Shaping a nanobody against an EFTu/EF1A C-terminal domain

A site made of β-strands and loops poses a mixed chemical problem. This one, on a translation elongation factor EFTu/EF1A C-terminal domain-containing protein from Micrococcales, sets acidic and basic side chains beside hydrophobic ones and exposed backbone. A binder has to cover the nonpolar surface without stranding the polar groups.

The target sequence is: MAFGPRDARIRFLTAHEGGRETTPVSGVRSQIELGDFQTSCIVESADGRAELPLGQNVEVQITVLFEEWAGAAFMEAQNVRLYEGAKLVATGTFLDVQSRRADGPSATR

The starting nanobody is: QVQLVESGGGLVQAEGSLRLSCLVSGDIFNVVIMGWYRQAPGKQREFVARIWYNGKTVYADSVRGRFTISKDNSKKTLYLQMGSLQPEDTAVYYCRLRNFDDYWGQGTQVTVSS

Co-folded model of the target and the binder:
Amino acid sequence: MAFGPRDARIRFLTAHEGGRETTPVSGVRSQIELGDFQTSCIVESADGRAELPLGQNVEVQITVLFEEWAGAAFMEAQNVRLYEGAKLVATGTFLDVQSRRADGPSATR
Amino acid sequence: QVQLVESGGGLVQAEGSLRLSCLVSGDIFNVVIMGWYRQAPGKQREFVARIWYNGKTVYADSVRGRFTISKDNSKKTLYLQMGSLQPEDTAVYYCRLRNFDDYWGQGTQVTVSS
Repeated sequence: MAFGPRDARIRFLTAHEGGRETTPVSGVRSQIELGDFQTSCIVESADGRAELPLGQNVEVQITVLFEEWAGAAFMEAQNVRLYEGAKLVATGTFLDVQSRRADGPSATR
Repeated sequence: QVQLVESGGGLVQAEGSLRLSCLVSGDIFNVVIMGWYRQAPGKQREFVARIWYNGKTVYADSVRGRFTISKDNSKKTLYLQMGSLQPEDTAVYYCRLRNFDDYWGQGTQVTVSS
């Protein structure tokens, strides 16, 4: 079962920050943190570029493969934390969170 | 055991059209993302178009509006309809298919003459 894609803006950590030593290519596999567990995901460049530069905010599409239960957690997530093994390699936010709150805080009470 | 076989390439005049096909054979499960890439002589392979399991698509800026990616799950086939072809579209075109593994075809040559 797959979930997504969801649009996100993320930043891959540089090697000096404890992240990857090499620039990932679009389509890289990673583990996304969903509460107290992680699951596998595929990270693609949103605009079709071949690489996802380290140390810069990049727009991506994240797709997860796993059991149906974890898909709900993925669709509800607001933040992105990506791991490769024990190493945190990227952080960011999903871009569709504000769209899911169409009425906004000031629109209702 | 999984094979991706591209077809439909060839020689076409500028402003012409071609439809590429990618037939998926073998046992493959949970296909999530399918796409087309191309490589011109002396250049790195570049993204052309991508389609997800739910039908969402993304195109490279250079082909948006001219190319259409589609799939037929019953025929296990990925398509790329290419219109308004220009000499700069000349390349070997590869299909790509993702579950957590990464599968590539052998490529089909597209040549656009001026």

All structures and binding outcomes here are computed, not measured. Numbering runs sequentially along each chain rather than by an antibody scheme. Mutations are always in the nanobody, and each candidate is made from and compared with the current lead, initially the starting design.

The first candidate combines R50Y and F100K, and predicted affinity falls sharply. In the lead, R50 of CDR2 forms a salt bridge with target E44, while F100 of CDR3 rests against target R29, S40 and L65. The candidate has no reliable pose. Losing the charge pair and bringing lysine near the target's arginine could both contribute.

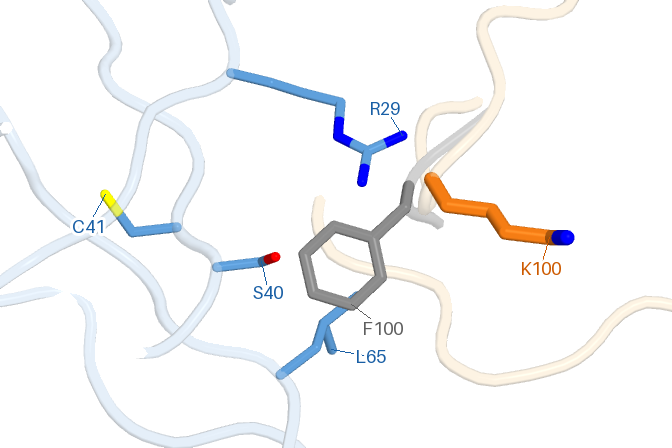
F100K overlaid on the lead's pose near target R29, S40 and L65, with the old side chain gray, the new one orange and target residues blue. In every panel, a dashed line is a polar contact in that particular model; a bond that most other predictions lack is treated as absent in the text.

With I33V and N99R, the nanobody is predicted to bind more weakly. I33 in CDR1 lies against target I42 and E44, and N99 in CDR3 only grazes target I42 and L65. No placement is dependable, but valine may fill too little space, or arginine may suit these hydrophobic neighbours poorly.

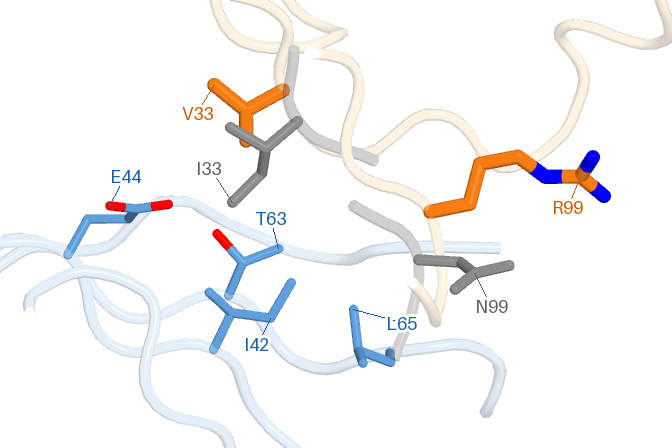
I33V and N99R with target I42, E44, T63 and L65.

The predicted effect of Y53W with K56N is negative. In the lead's CDR2, Y53 hydrogen-bonds to the backbone of target A2 and G4, and K56 pairs with target D7. The mutations remove a hydroxyl and a charge, either of which might matter, and the resulting pose is uncertain.

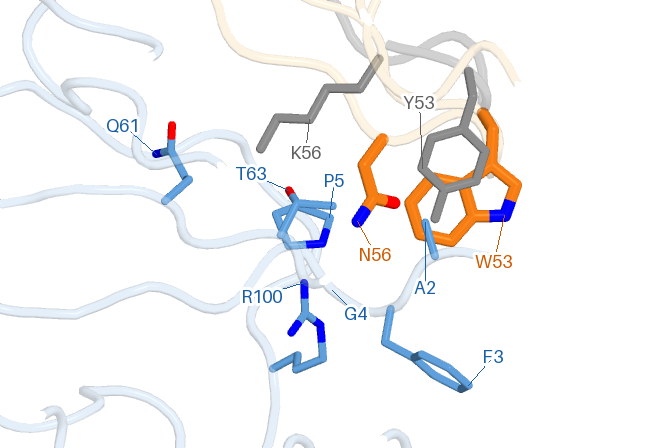
Y53W and K56N with target A2, F3, G4 and P5.

W52Y raises predicted affinity. The CDR2 tryptophan touches target P5, E44, Q61 and T63 and hydrogen-bonds to T63. Tyrosine keeps the P5 contact and bonds to Q61 instead, while binder R50 gains a hydrogen bond to the backbone of target S45. The smaller ring may let this polar network settle more favorably. This candidate becomes the current lead.

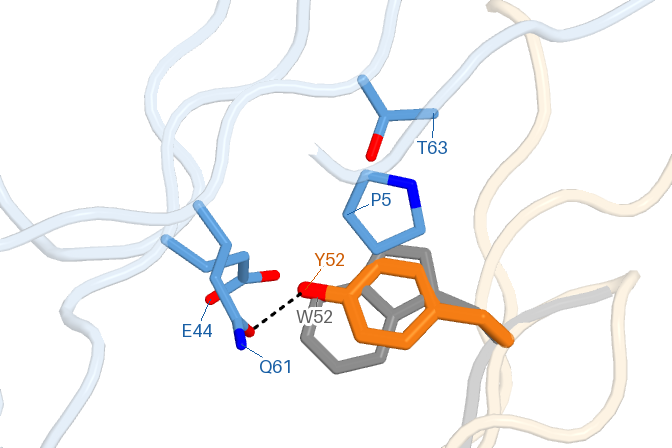
W52Y with target P5, E44, Q61 and T63.

R98L and F100D together bring a large predicted loss. R98 in CDR3 hydrogen-bonds to the backbone of target G27 and leans on target I42, while F100 now covers target R29, L65 and F66. The model cannot place the candidate with confidence. Leucine cannot supply that hydrogen bond, and aspartate is probably a poor cover for a largely hydrophobic patch.

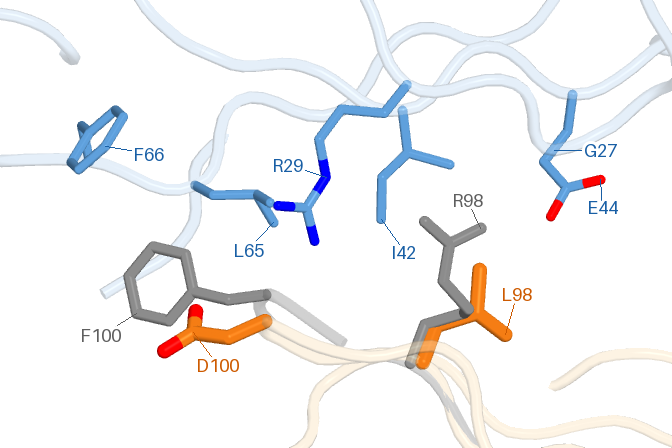
R98L and F100D overlaid on the lead's pose near target G27, R29, I42, L65 and F66.

F100W alone is expected to make a much weaker binder. Tryptophan preserves the aromatic character that F100 offers target R29, L65 and F66, yet no trustworthy pose emerges. The contacts do not explain the loss.

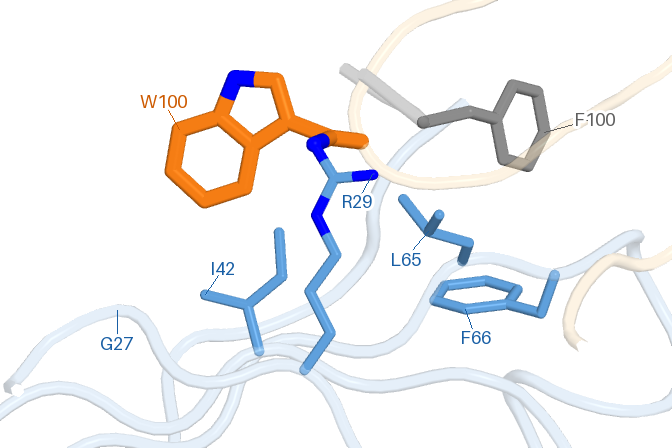
F100W with target R29, I42, L65 and F66.

Predicted affinity falls with Y52W and Y53D. The restored tryptophan bonds to target T63 again, and binder R50 loses a hydrogen bond to target Q61. Aspartate at 53 still touches target A2 but gives up the tyrosine's bonds to the target backbone at A2 and G4. The reversal undoes an earlier predicted gain, so the aspartate need not account for the whole loss.

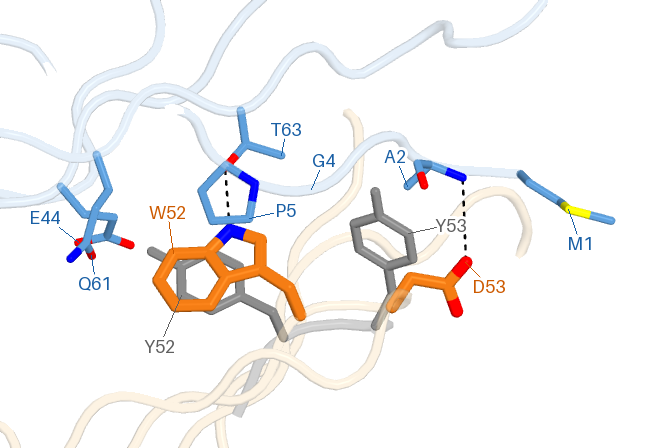
Y52W and Y53D with target A2, G4, P5, Q61 and T63.

A candidate carrying V32T and R50V is predicted to bind far more weakly. V32 in CDR1 sits against target A2, T63 and L65, where threonine would introduce a hydroxyl. Valine at 50 cannot reproduce arginine's bonds to target E44, S45 and Q61. Both explanations are plausible, though the binding geometry is unresolved.

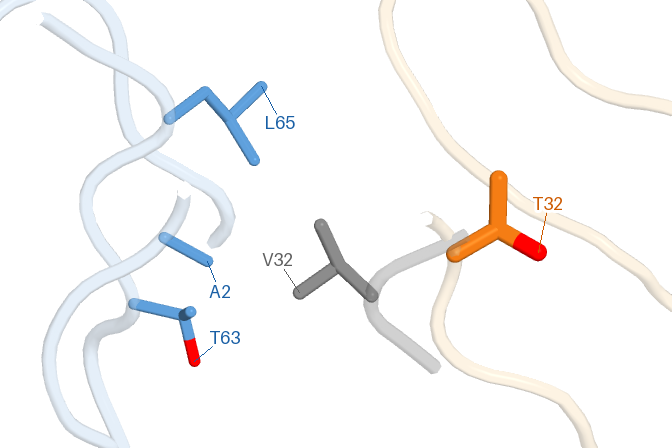
V32T overlaid on the lead's pose near target A2, T63 and L65.

For R50S, the predicted effect is strongly negative. No convincing pose remains, and this time position 50 is tested alone. Serine is uncharged and short, which suggests that the site needs arginine's charge and reach to engage target E44, S45 and Q61 together.

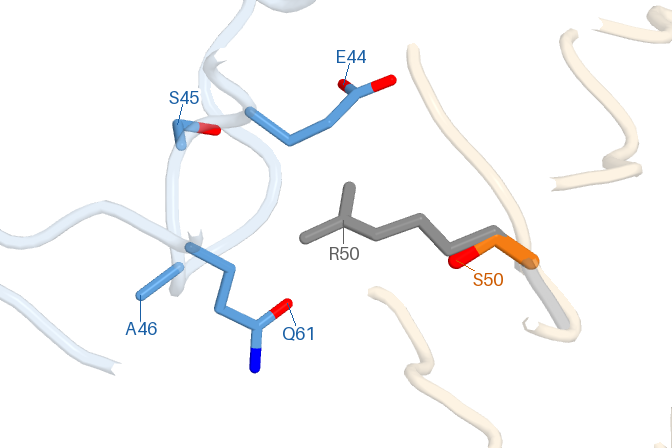
R50S overlaid on the lead's pose near target E44, S45 and Q61.

K56R with F100W produces a large predicted gain. R56 keeps the salt bridge to target D7. W100 keeps the backbone hydrogen bond to target R29 and lies against target R29, S40 and L65. Since F100W alone gives a predicted loss, K56R makes the difference in this background, although it is never tested by itself. Arginine's broader charged group may steady the complex, but the similar contacts leave the size of the gain unexplained. Both mutations enter the current lead.

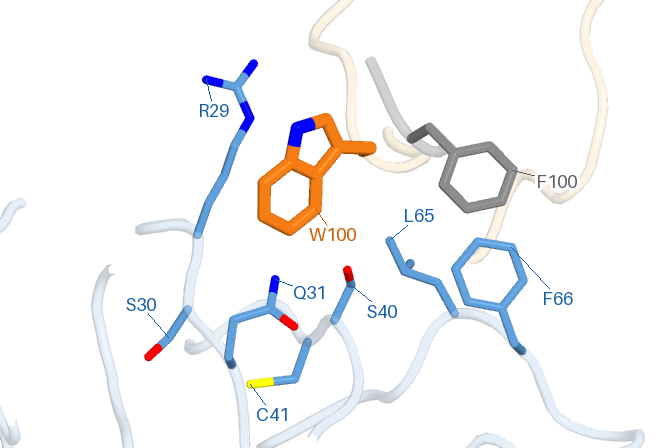
F100W with target R29, S40, L65 and F66.

With F29S and T57I, predicted affinity drops steeply. Neither position 29 in CDR1 nor position 57 in CDR2 touches the target consistently, before or after mutation. An indirect effect on loop shape is possible, but the contacts offer no explanation.

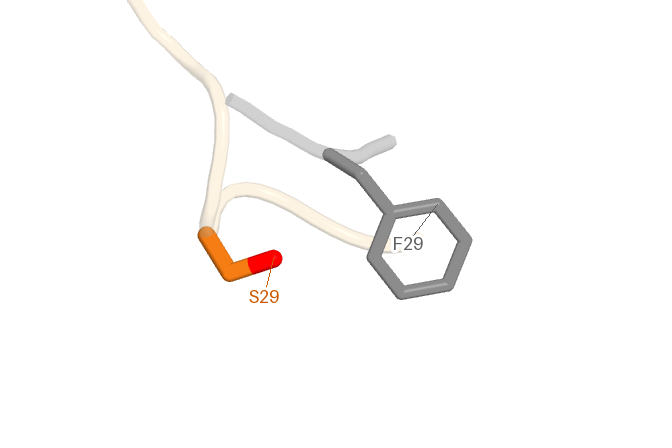
F29S with the old binder overlaid on the new pose and no target residue close enough to draw.

R98G plus D101E is expected to be a much weaker binder. R98 sits close to the like charge of target R29, but it also bonds to target G27 and contacts target I42. Its CDR3 neighbour D101 only brushes target R29. The new pose is doubtful; losing arginine's contacts and loosening the loop may outweigh any relief from repulsion.

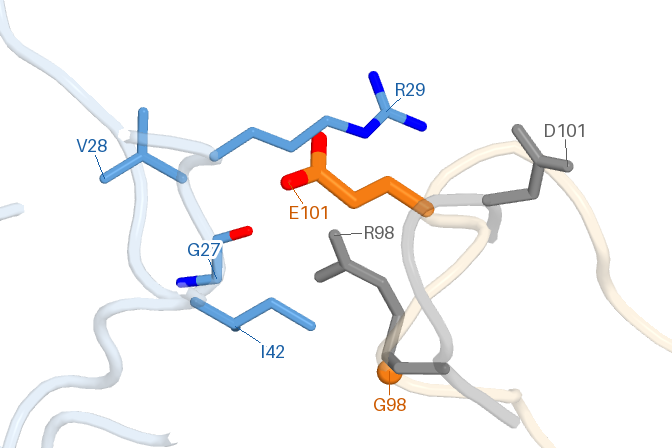
R98G and D101E overlaid on the lead's pose near target G27, R29 and I42.

The mutation I33L gives a large predicted loss. Leucine has the same size as the isoleucine resting on target I42 and E44 but branches differently. Shape may matter here, although without a reliable pose the cause stays open.

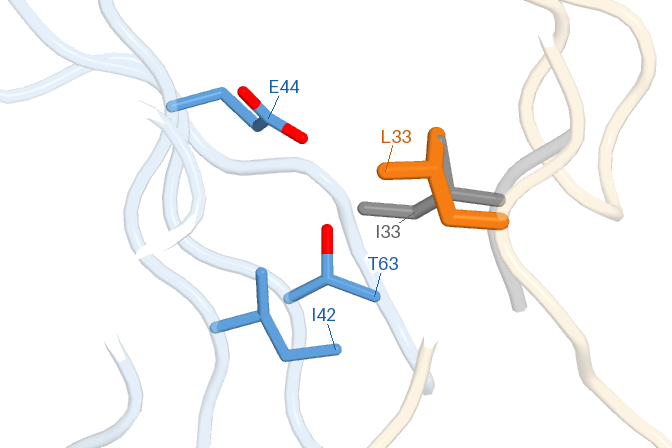
I33L overlaid on the lead's pose near target I42, E44 and T63.

Y53S and D102A lower predicted affinity markedly. In this lead, Y53 lies against target M1 and F3, and D102 in CDR3 makes only glancing contact with target R29. The candidate cannot be placed securely. Serine sacrifices the ring's surface and alanine removes a charge near that arginine, so either could contribute.

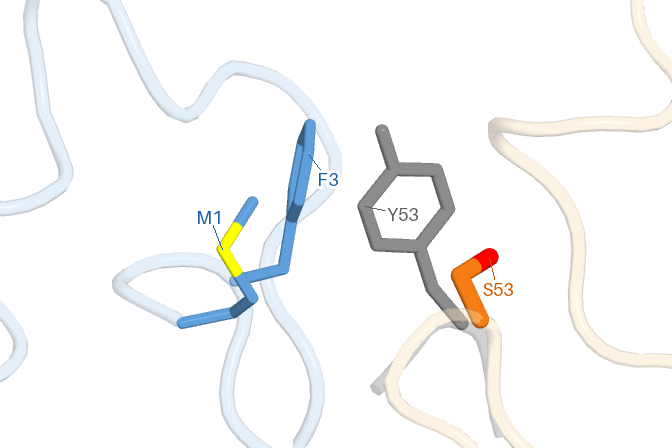
Y53S overlaid on the lead's pose near target M1 and F3.

Combining F29S and I33L yields a nanobody predicted to bind more tightly. S29 still has no steady target contact, and L33 retains target E44 while leaving I42. Elsewhere, salt bridges appear between binder R96 and target E44 and between binder D101 and target R29. Each mutation has featured in a predicted loss, so the pair may act jointly, perhaps by shifting CDR1 and letting CDR3 sit differently. Both are carried into the current lead.

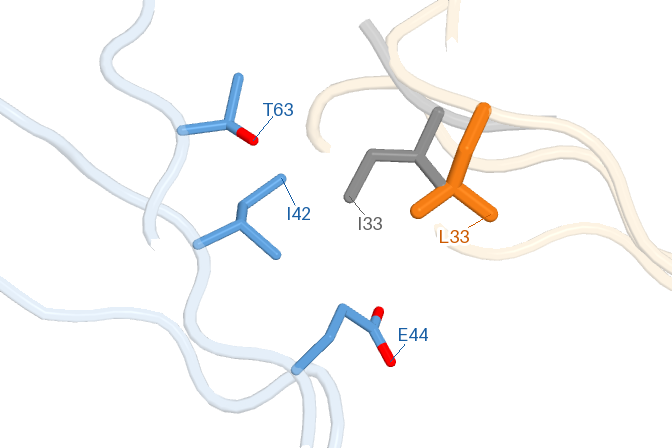
I33L with target I42, E44 and T63.

Y52R causes a steep fall in predicted affinity. Y52 rests on target P5 and Q61 and hydrogen-bonds to the latter. Arginine leaves the pose undetermined, possibly because it removes the ring against the proline and crowds another positive charge beside binder R50.

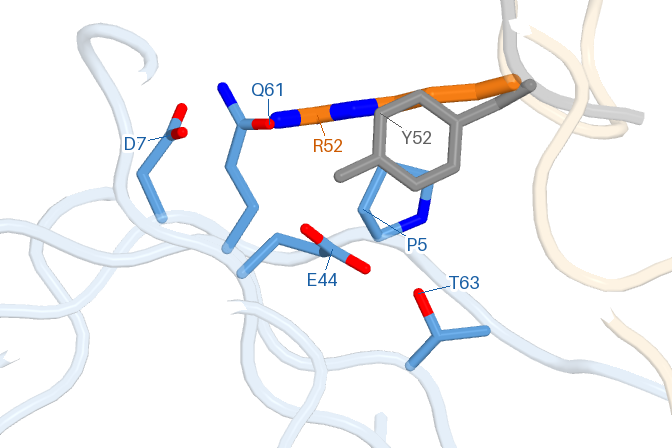
Y52R overlaid on the lead's pose near target P5, D7, E44 and Q61.

The pair R50A and R56N is predicted to bind much more weakly. These mutations remove the charges that CDR2 presents to target E44 and D7, and no credible pose is found. The result fits the earlier loss at position 50 and says little about 56 separately.

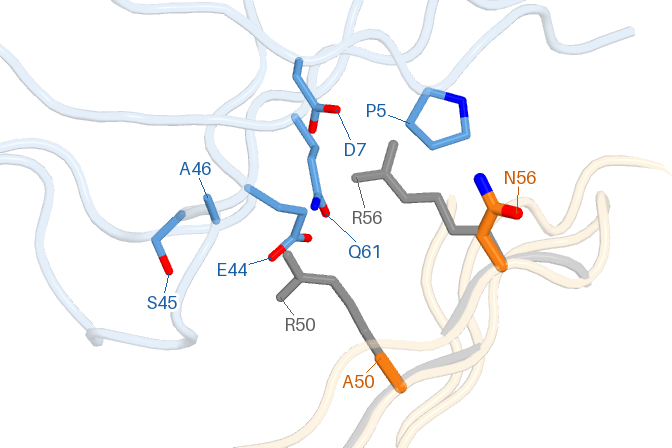
R50A and R56N overlaid on the lead's pose near target D7, E44, S45 and Q61.

R50Y with Y53V has a strongly negative predicted effect. Tyrosine cannot replace the salt bridge to target E44, and valine cannot make Y53's hydrogen bonds to the backbone of target A2 and G4. The pose is again unreliable, and the two effects cannot be separated.

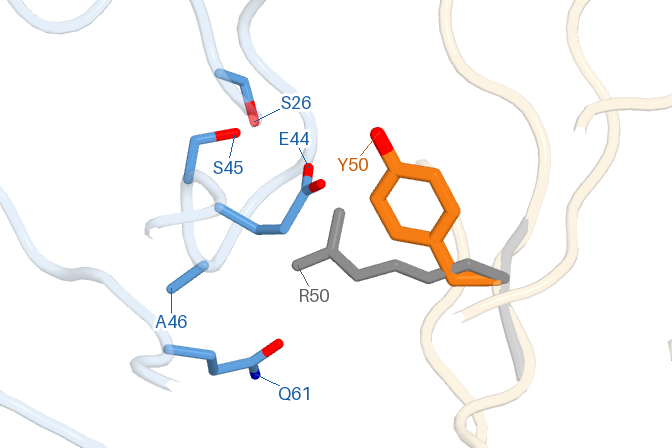
R50Y overlaid on the lead's pose near target E44, S45 and Q61.

The best design overall carries F29S, I33L, W52Y, K56R and F100W. It is expected to be a much stronger binder than the start, and its interface is modelled with confidence.

Its sequence is: QVQLVESGGGLVQAEGSLRLSCLVSGDISNVVLMGWYRQAPGKQREFVARIYYNGRTVYADSVRGRFTISKDNSKKTLYLQMGSLQPEDTAVYYCRLRNWDDYWGQGTQVTVSS

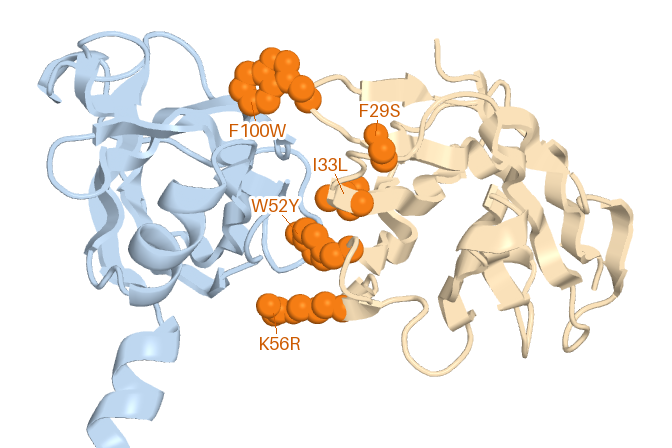
The final complex, with the target pale blue, the binder pale orange and side chains that differ from the start as orange spheres.

The predictions favor a binder that answers this target's charges, with R50 and R96 facing target E44, R56 facing target D7 and D101 facing target R29. R50 has the firmest support, since every candidate replacing it shows a large predicted loss. Tyrosine is preferred at 52, where it covers target P5 and bonds to Q61. Binder Y53 and N54 hydrogen-bond to the target's N-terminal backbone, and R98 to the backbone of target G27.

Around the hydrophobic patch of target I42, L65 and F66, the predictions favor an aromatic residue at 100 and are consistent with keeping V32 nonpolar. They discourage removing the arginines at 50 and 98, replacing Y53, or placing a charge at 52 or 100, though much of that evidence comes from paired mutations. W100 is favored only alongside R56, and L33 only alongside S29, so each pair is best kept together.